# Mutating an antibody against a MafI family immunity protein

The starting design is an antibody Fv, a heavy chain (HC) paired with a light chain (LC), set against a largely helical surface of a MafI family immunity protein from Enterobacteriaceae.

Target: MDIKYKEIEAKLFELIDMLKTCFTQTELDEVIEFIKYNEYGLALDTVIDIIIEEDKKINNDILNMMIKLSNIMNLDSESLNKKMIAYIL

Starting design: VH: QVQLVQSGAEVKKPGSSVKVSCKASGYTFADYLMNWVRQAPGQGLEWMGWILAKFGRKYYNPKFKGRVTITADKSTSTAYMELSSLRSEDTAVYYCARRYLGSGLDYWGQGTTVTVSS VL: DIVMTQSPDSLAVSLGERATINCRSSQSLNYFNGNINLEWYQQKPGQPPKLLIYKVSNRASGVPDRFSGSGSGTDFTLTISSLQAEDVAVYYCFHYWGKRETFGGGTKVEIK

Predicted complex (target, then binder):
């Protein structure tokens, strides 16, 4: 496994830990399952969608980790930021 | 033996809705993504969306935004796709197909022909 | 959005000869997850599609050795090393990442 892939997985689990403040265990288990199958893009997309669907409020540390992950995975971090503005504490 | 059996052919008028079912057997239904893919006559394949029944997680192709609803009933191992506000260009064969996370669409239903005509 | 473009649209190959089908993506599919979610499907007339290849080069169960996949970045190839009569079909490439999934336009393979 490439060092970058280990970094992505580690940051995703760090994000999981941060989300314990506002996600239910069932929601976290869903994201963890996608991580286990190396579906890292889907894992991050699922976090975004749960925040929107359940009207979660997240702090800046969570948002910054999500942006870091989006950048590392070569995804659209501007779109991510626009989607999350309404959900920041 | 894995099987995906879809509901029968439908003839619909423009502006109405259609709901296609896909009954799964031979595997743990809730653990697999169920995808919906359509194919208009003489055309290629077009992904519509999927559901993972274990978590109720679903995603849709934005092309269909607001018109497609995908659901699943774990108790009957059945997935559903409903397409509303039908147009003539929605005339197609609609397929369900399963995916295990990290693998391909390995089993497909037989297809359901939906014809939209006035 | 990523667009998958297949070439050629149609291909005629003599029995026993090599058939080569190309799939090009509008942007690189080299993600940091260690796998490229690029698949190939075969569809015979009146039948649902059948999975041939997943993650660029892995043959699905029961798929003959004459089918192989390769590629990276934006360029991917399905090769049928020795075309058989039963290989007459339309072939589709397919890509997914996160919540987005996209088929190529298809390539019809016929016997010359």
């Amino acid at each position: 496994m490439d060092i970058k892939y280990k970094e992505i997985e580690a940051k995703l689990f760090e994000l999981i830990d941060m989300l314990k403040t506002c996600f239910t265990q069932t929601e976290l288990d869903e994201v963890i399952e996608f991580i286990k199958y190396n579906e890292y893009g889907l894992a991050l997309d699922t976090v975004i969608d749960i925040i929107i669907e359940e009207d979660k409020k997240i702090n800046n540390d969570i948002l910054n980790m999500m942006i870091k992950l989006s950048n590392i995975m070569n995804l659209d971090s501007e779109s991510l930021n626009k989607k999350m503005i309404a959900y920041i504490l | 033996q894995v099987q995906l059996v879809q509901s029968g052919a439908e003839v619909k008028k423009p502006g109405s809705s259609v709901k296609v079912s896909c009954k799964a057997s031979g595997y743990t239904f809730a653990d697999y993504l169920m995808n919906w893919v359509r194919q208009a006559p003489g055309q290629g394949l077009e992904w519509m969306g999927w559901i993972l029944a274990k978590f109720g997680r679903k995603y849709y192709n934005p092309k269909f935004k607001g018109r497609v609803t995908i659901t699943a009933d774990k108790s009957t191992s059945t997935a559903y796709m409903e397409l509303s506000s039908l147009r003539s260009e929605d005339t197609a064969v609609y397929y369900c197909a399963r995916r295990y996370l990290g693998s391909g669409l390995d089993y497909w239903g037989q297809g359901t022909t939906v014809t939209v005509s006035s | 959005d990523i667009v998958m473009t297949q070439s050629p649209d149609s291909l005629a190959v003599s029995l026993g000869e090599r058939a080569t089908i190309n799939c090009r993506s509008s942007q690189s599919l080299n993600y940091f997850n260690g796998n490229i979610n690029l698949e190939w499907y075969q569809q015979k007339p009146g039948q649902p599609p059948k999975l041939l290849i997943y993650k660029v080069s892995n043959r699905a169960s029961g798929v003959p050795d004459r089918f192989s996949g390769s590629g990276s970045g934006t360029d991917f190839t399905l090769t049928i090393s020795s075309l058989q009569a039963e290989d007459v079909a339309v072939y589709y490439c397919f890509h997914y990442w996160g919540k987005r999934e996209t088929f190529g336009g298809g390539t019809k393979v016929e016997i010359k």

Numbering is sequential along each chain, and residues without an HC or LC prefix are the target's. All structures and binding effects are computational predictions, not measurements.

HC CDR-H2 covers F34 and L42 and forms salt bridges with E30, E33 and E53, while CDR-H3 meets Y37 and E39. LC CDR-L1 lies against K4, Y5 and I8, and CDR-L3 reaches G41, D45 and L75. Each step mutates the best design so far and is compared with it; mutations carry forward only when described as kept.

## Step 1: HC Y100L

HC Y100 rests against Y37 and hydrogen-bonds to it. Should we worry that leucine might wreck binding?

No, predicted binding is about the same. Leucine makes no steady contact, suggesting that this position contributes little here.

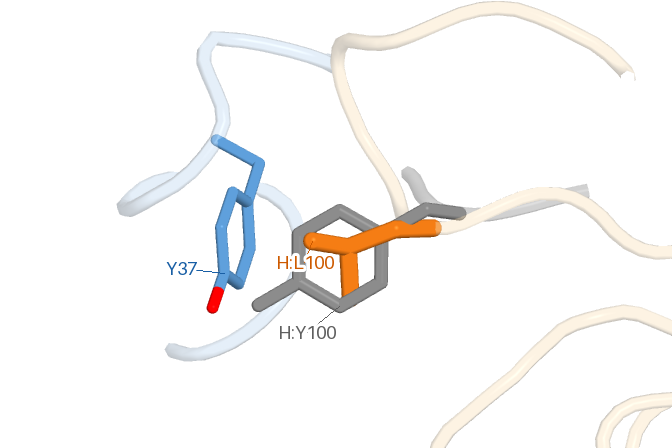
HC Y100L beside Y37, with the old side chain gray, the new one orange and target residues blue. Dashes in these pictures mark polar contacts in a single prediction; the text counts only contacts that most of the models share.

## Step 2: LC N33Q

LC N33 only grazes Y5. Does the longer glutamine help or harm?

It helps in the prediction and is kept. Glutamine also just grazes Y5, and LC K99 loses a backbone hydrogen bond to D45, so the contacts do not explain the gain.

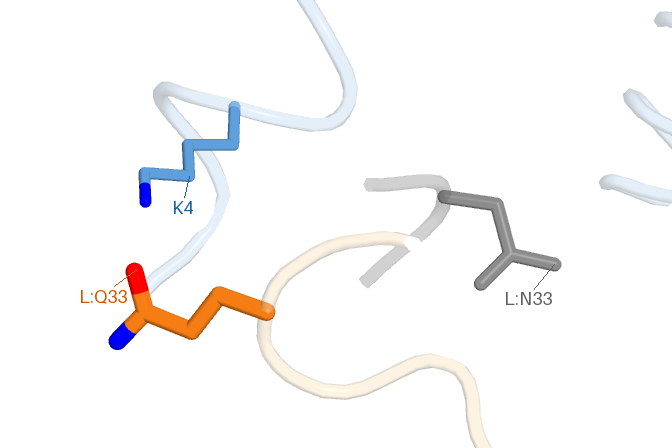
LC N33Q near K4, with the old binder laid onto the new pose.

## Step 3: HC L101P and LC G34P

HC L101 lies against F34 and Y37, and the backbone of LC G34 hydrogen-bonds to Y5. Are two prolines expected to increase affinity?

No, a decrease is expected. HC P101 retains Y37 but loses F34. LC P34 meets Y5, N38 and Y40, while LC N35 loses its bond to the N38 backbone. Either mutation could be responsible.

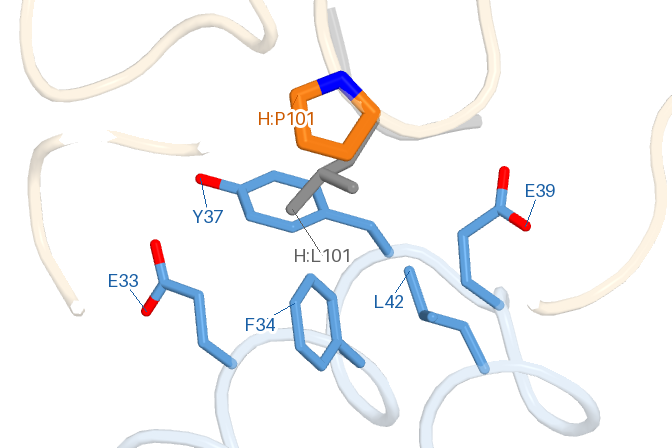
HC L101P among E33, F34, Y37, E39 and L42.

## Step 4: HC L101P

HC L101 spans F34 and Y37. Is proline here alone affinity-enhancing, affinity-reducing or neutral?

Affinity-reducing, by prediction. Again only the Y37 contact survives. Proline's short ring probably cannot fill the hydrophobic space beside F34, which could account for the previous result too.

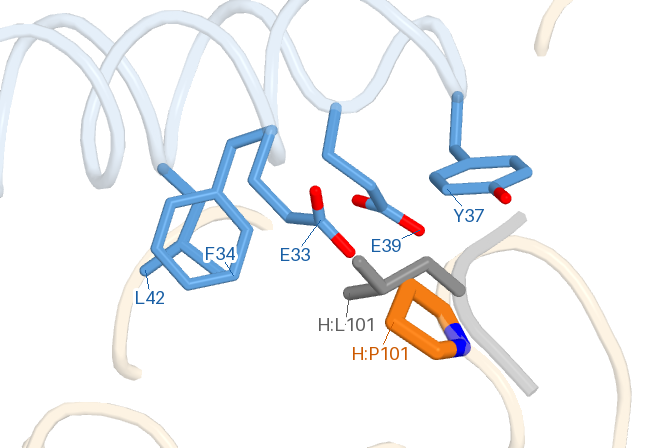
The single mutation HC L101P, with E33, F34, Y37, E39 and L42.

## Step 5: LC Q33D and LC N35E

LC Q33 brushes Y5; LC N35 rests on Y5 and hydrogen-bonds to the N38 backbone. Might two acids damage binding?

Yes, binding is predicted to worsen. LC D33 sits near the like-charged D2, and LC E35 retains Y5 but loses the hydrogen bond. Repulsion, the lost bond or both may be the cause.

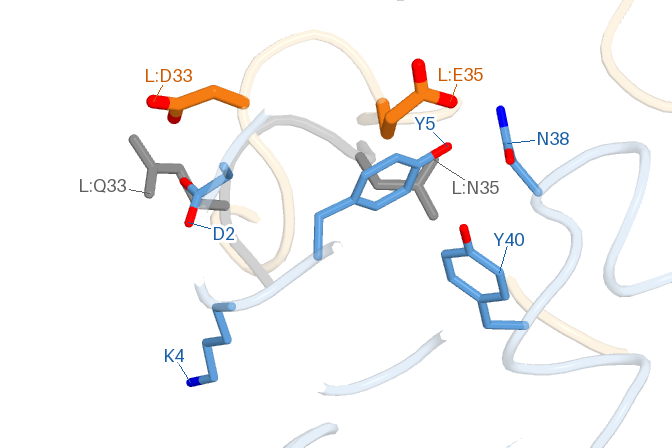
LC Q33D and LC N35E near D2, K4, Y5, N38 and Y40.

## Step 6: LC G98E and LC K99R

LC G98 lightly touches G41, L42 and D45, while LC K99 lies along D45 and forms a salt bridge with D49. Do these mutations help or harm?

They harm predicted binding. LC E98 meets G41 but brings negative charge close to D45. LC R99 pairs with D45 instead of D49 and lies near the positive K83. Either like-charge pairing could be costly.

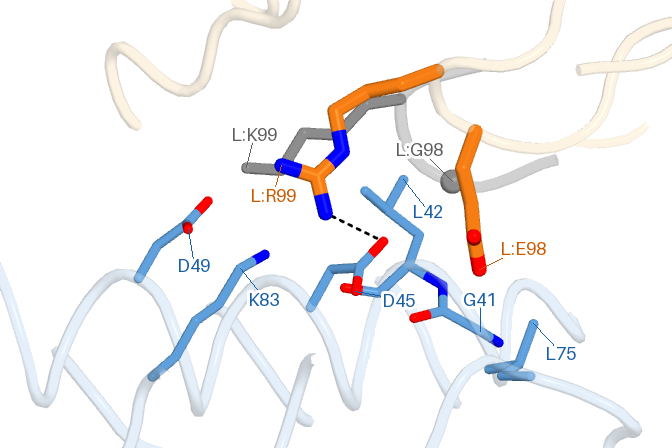
LC G98E and LC K99R with G41, L42, D45, D49, L75 and K83.

## Step 7: LC Y96H

LC Y96 leans on E39 and hydrogen-bonds to it. Should histidine be expected to raise affinity?

No, little change is expected. The shorter side chain hardly reaches E39, but HC R99 gains a salt bridge to that glutamate, perhaps compensating.

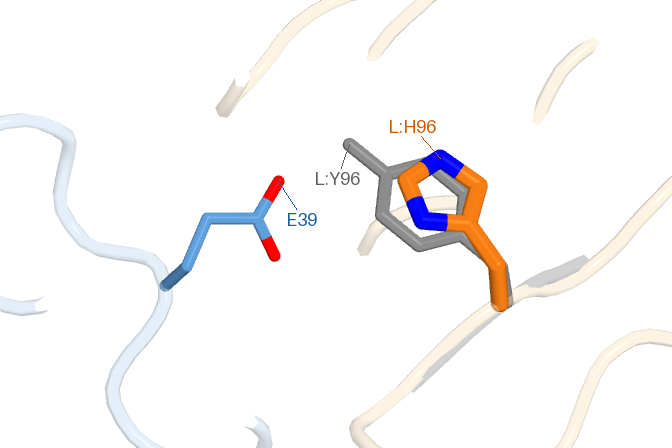
LC Y96H beside E39.

## Step 8: HC R57Y and LC Y31M

HC R57 forms salt bridges with E30 and E53, and LC Y31 rests on L75. Does this pair enhance affinity, reduce it or leave it alone?

It reduces predicted affinity, and the pose changes. HC Y57 lies against L42, D45 and D49, and LC M31 against Y5, N38 and Y40. The lost salt bridges are a plausible cause, though neither mutation is isolated.

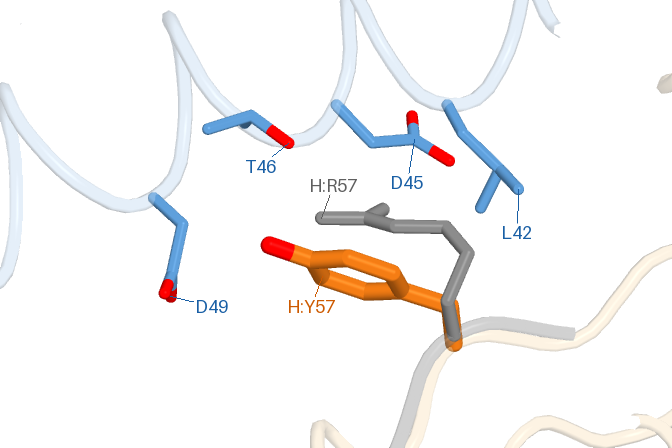
HC R57Y near L42, D45, T46 and D49, with the old binder laid onto the new pose.

## Step 9: HC R57K and LC-independent HC L101V

HC R57 links E30 and E53, while HC L101 covers F34 and Y37. Is there reason to worry about lysine and valine?

Yes, predicted binding is far worse, and the model finds no reliable pose from which to read contacts. Lysine preserves the charge but lacks arginine's broad hydrogen-bonding group, and valine is shorter than leucine. Either difference might matter.

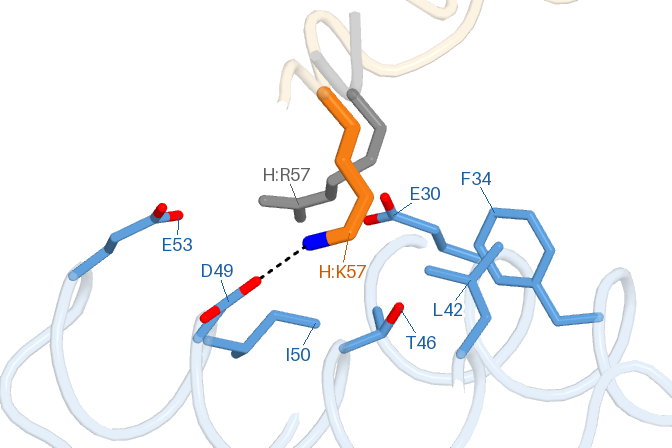
HC R57K with E30, F34, L42, T46, D49, I50 and E53.

## Step 10: LC G34P and LC W97F

The backbone of LC G34 hydrogen-bonds to Y5, and LC W97 covers G41, M73 and L75. Do these mutations help or harm?

They help predicted binding, and both are kept. LC P34 meets Y5, N38 and Y40, and LC F97 retains G41 and L75. LC Q33 gains hydrogen bonds to the Y40 and G41 backbone, though bonds to N38 and E39 are lost elsewhere. Proline may stiffen CDR-L1 in a useful shape, but the credit belongs to the pair.

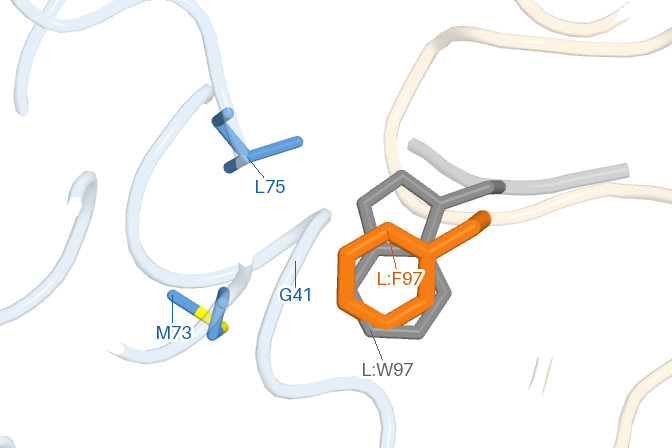
LC W97F against G41, M73 and L75.

## Step 11: LC K99S

LC K99 lies along D45, hydrogen-bonds to it through the backbone and sits near K83. Is serine expected to increase affinity?

No, predicted affinity hardly moves. Serine preserves the backbone bond, adds a side-chain bond to D45 and removes the charge near K83. A positive charge seems dispensable here.

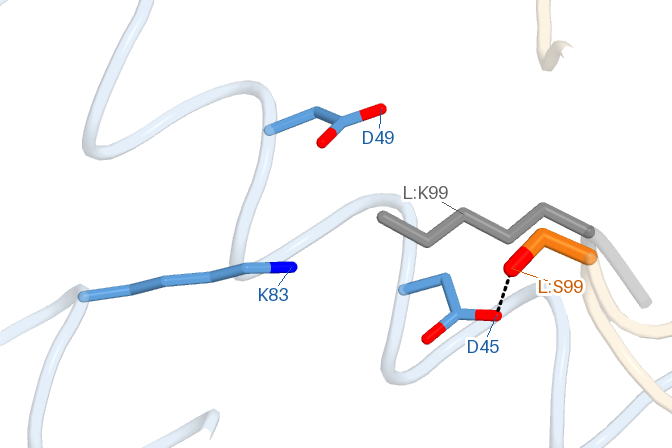
LC K99S near D45, D49 and K83.

## Step 12: LC N37R

LC N37 hydrogen-bonds to E39. Is arginine enhancing, reducing or neutral for affinity?

Neutral, in the prediction. Arginine forms a salt bridge with E39 and bonds to the N38 backbone, and HC G102 regains its backbone bond to E39. The cost of stripping water from charged groups may cancel these gains.

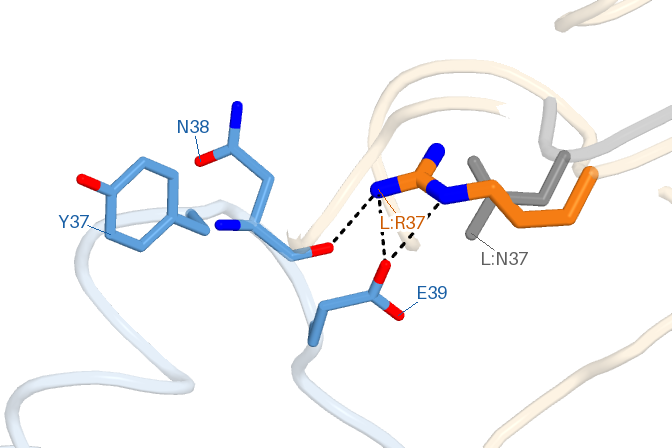
LC N37R beside Y37, N38 and E39.

## Step 13: HC R57L and LC Y31L

HC R57 rests on E30 and pairs with both E30 and E53; LC Y31 now only grazes I8. Could two leucines wreck binding?

Yes, the prediction is far worse. HC L57 touches F34 but cannot form salt bridges, and LC L31 only skims K4, M73 and N74. All three replacements of HC R57 fare poorly, which points to the arginine, although each comes with a second mutation.

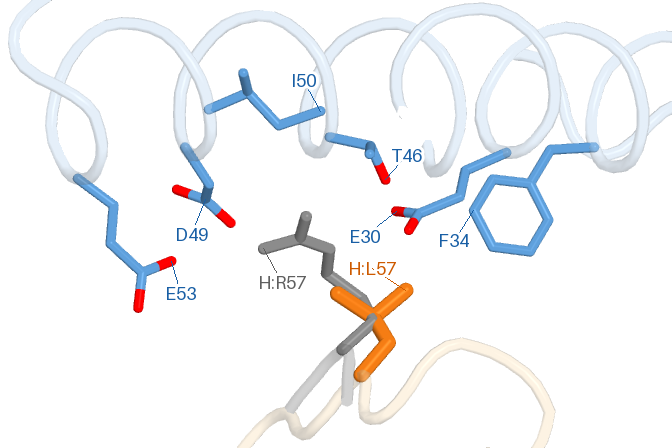
HC R57L among E30, F34, T46, D49, I50 and E53.

## Step 14: HC W50F

HC W50 sits against L42. Does the smaller phenylalanine help or harm?

It helps predicted binding and is kept. Phenylalanine only brushes L42, but HC F55 gains contact with F34, HC L101 reaches E39, and the HC G102 backbone bonds to E39. LC Q33 loses its hold on Y40. Less bulk may let the HC loops settle closer.

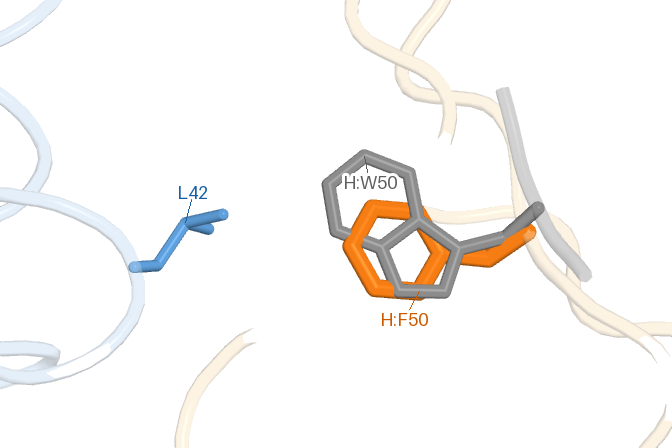
HC W50F beside L42.

## Step 15: HC F55H and LC F97K

HC F55 covers E30, E33 and F34, while LC F97 covers Y40, G41, M73 and L75. Are histidine and lysine expected to raise affinity?

No, a large decrease is expected. HC H55 retains E30 and hydrogen-bonds to E33 but loses F34, and LC K97 scarcely reaches L75. HC Y59 also loses contacts with D45 and D49. Weaker hydrophobic packing at one or both sites is the likely cause.

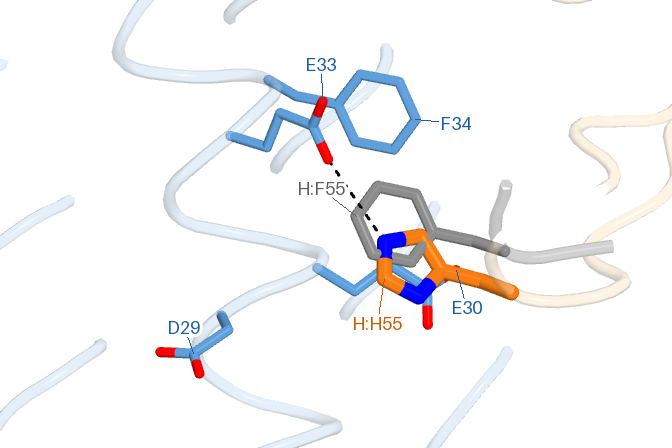
HC F55H with D29, E30, E33 and F34.

## Step 16: HC Y59F and HC Y100F

HC Y59 lies against L42, D45 and D49 and hydrogen-bonds to D49 and the D45 and T46 backbone. HC Y100 touches and hydrogen-bonds to Y37. Does removing both hydroxyls enhance affinity, reduce it or leave it unchanged?

It enhances predicted affinity, and both mutations are kept. The rings retain their packing without the hydrogen bonds, and HC R57 gains a salt bridge with D49. Losing the HC Y59 hydroxyl may free D49 for arginine, but neither mutation is tested alone.

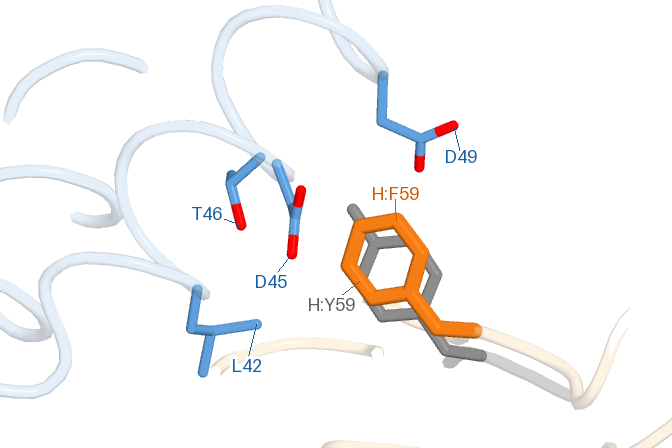
HC Y59F against L42, D45, T46 and D49.

## What this target wants from a binder

The best design overall carries HC W50F, Y59F and Y100F with LC N33Q, G34P and W97F. Its predicted binding is far better than the starting design's, and its interface is modelled with confidence.

Final design: VH: QVQLVQSGAEVKKPGSSVKVSCKASGYTFADYLMNWVRQAPGQGLEWMGFILAKFGRKFYNPKFKGRVTITADKSTSTAYMELSSLRSEDTAVYYCARRFLGSGLDYWGQGTTVTVSS VL: DIVMTQSPDSLAVSLGERATINCRSSQSLNYFQPNINLEWYQQKPGQPPKLLIYKVSNRASGVPDRFSGSGSGTDFTLTISSLQAEDVAVYYCFHYFGKRETFGGGTKVEIK

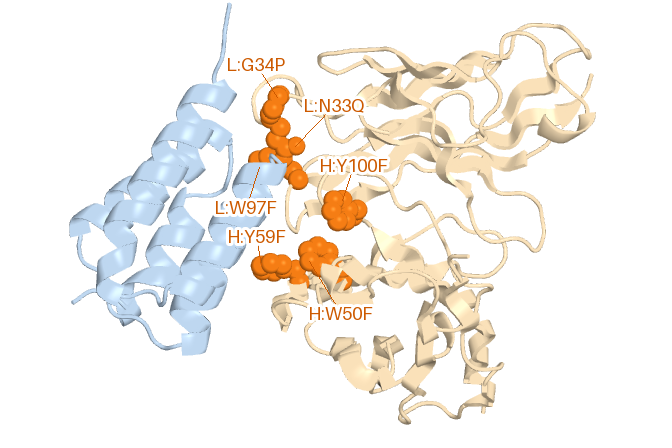
The final complex, with the target pale blue, the binder pale orange and side chains that differ from the start as orange spheres.

The predictions favor hydrophobic cover for F34 and Y37, supplied by HC F55 and a full-length leucine at HC 101, alongside arginine at HC 57 reaching E30, D49 and E53. Near L42 they prefer phenylalanine to tryptophan at HC 50. Glutamine at LC 33 is also favored, for unclear reasons.

Support for the other choices comes from paired mutations: phenylalanine at HC 59 and HC 100, phenylalanine at LC 97 over G41, M73 and L75, and proline at LC 34 against Y5. Extra polar contacts from LC 37 or LC 99 bring no predicted gain.

The predictions argue against proline at HC 101 and, less directly, against replacing HC R57, placing acids near D2 or D45, and putting polar side chains at HC 55 and LC 97.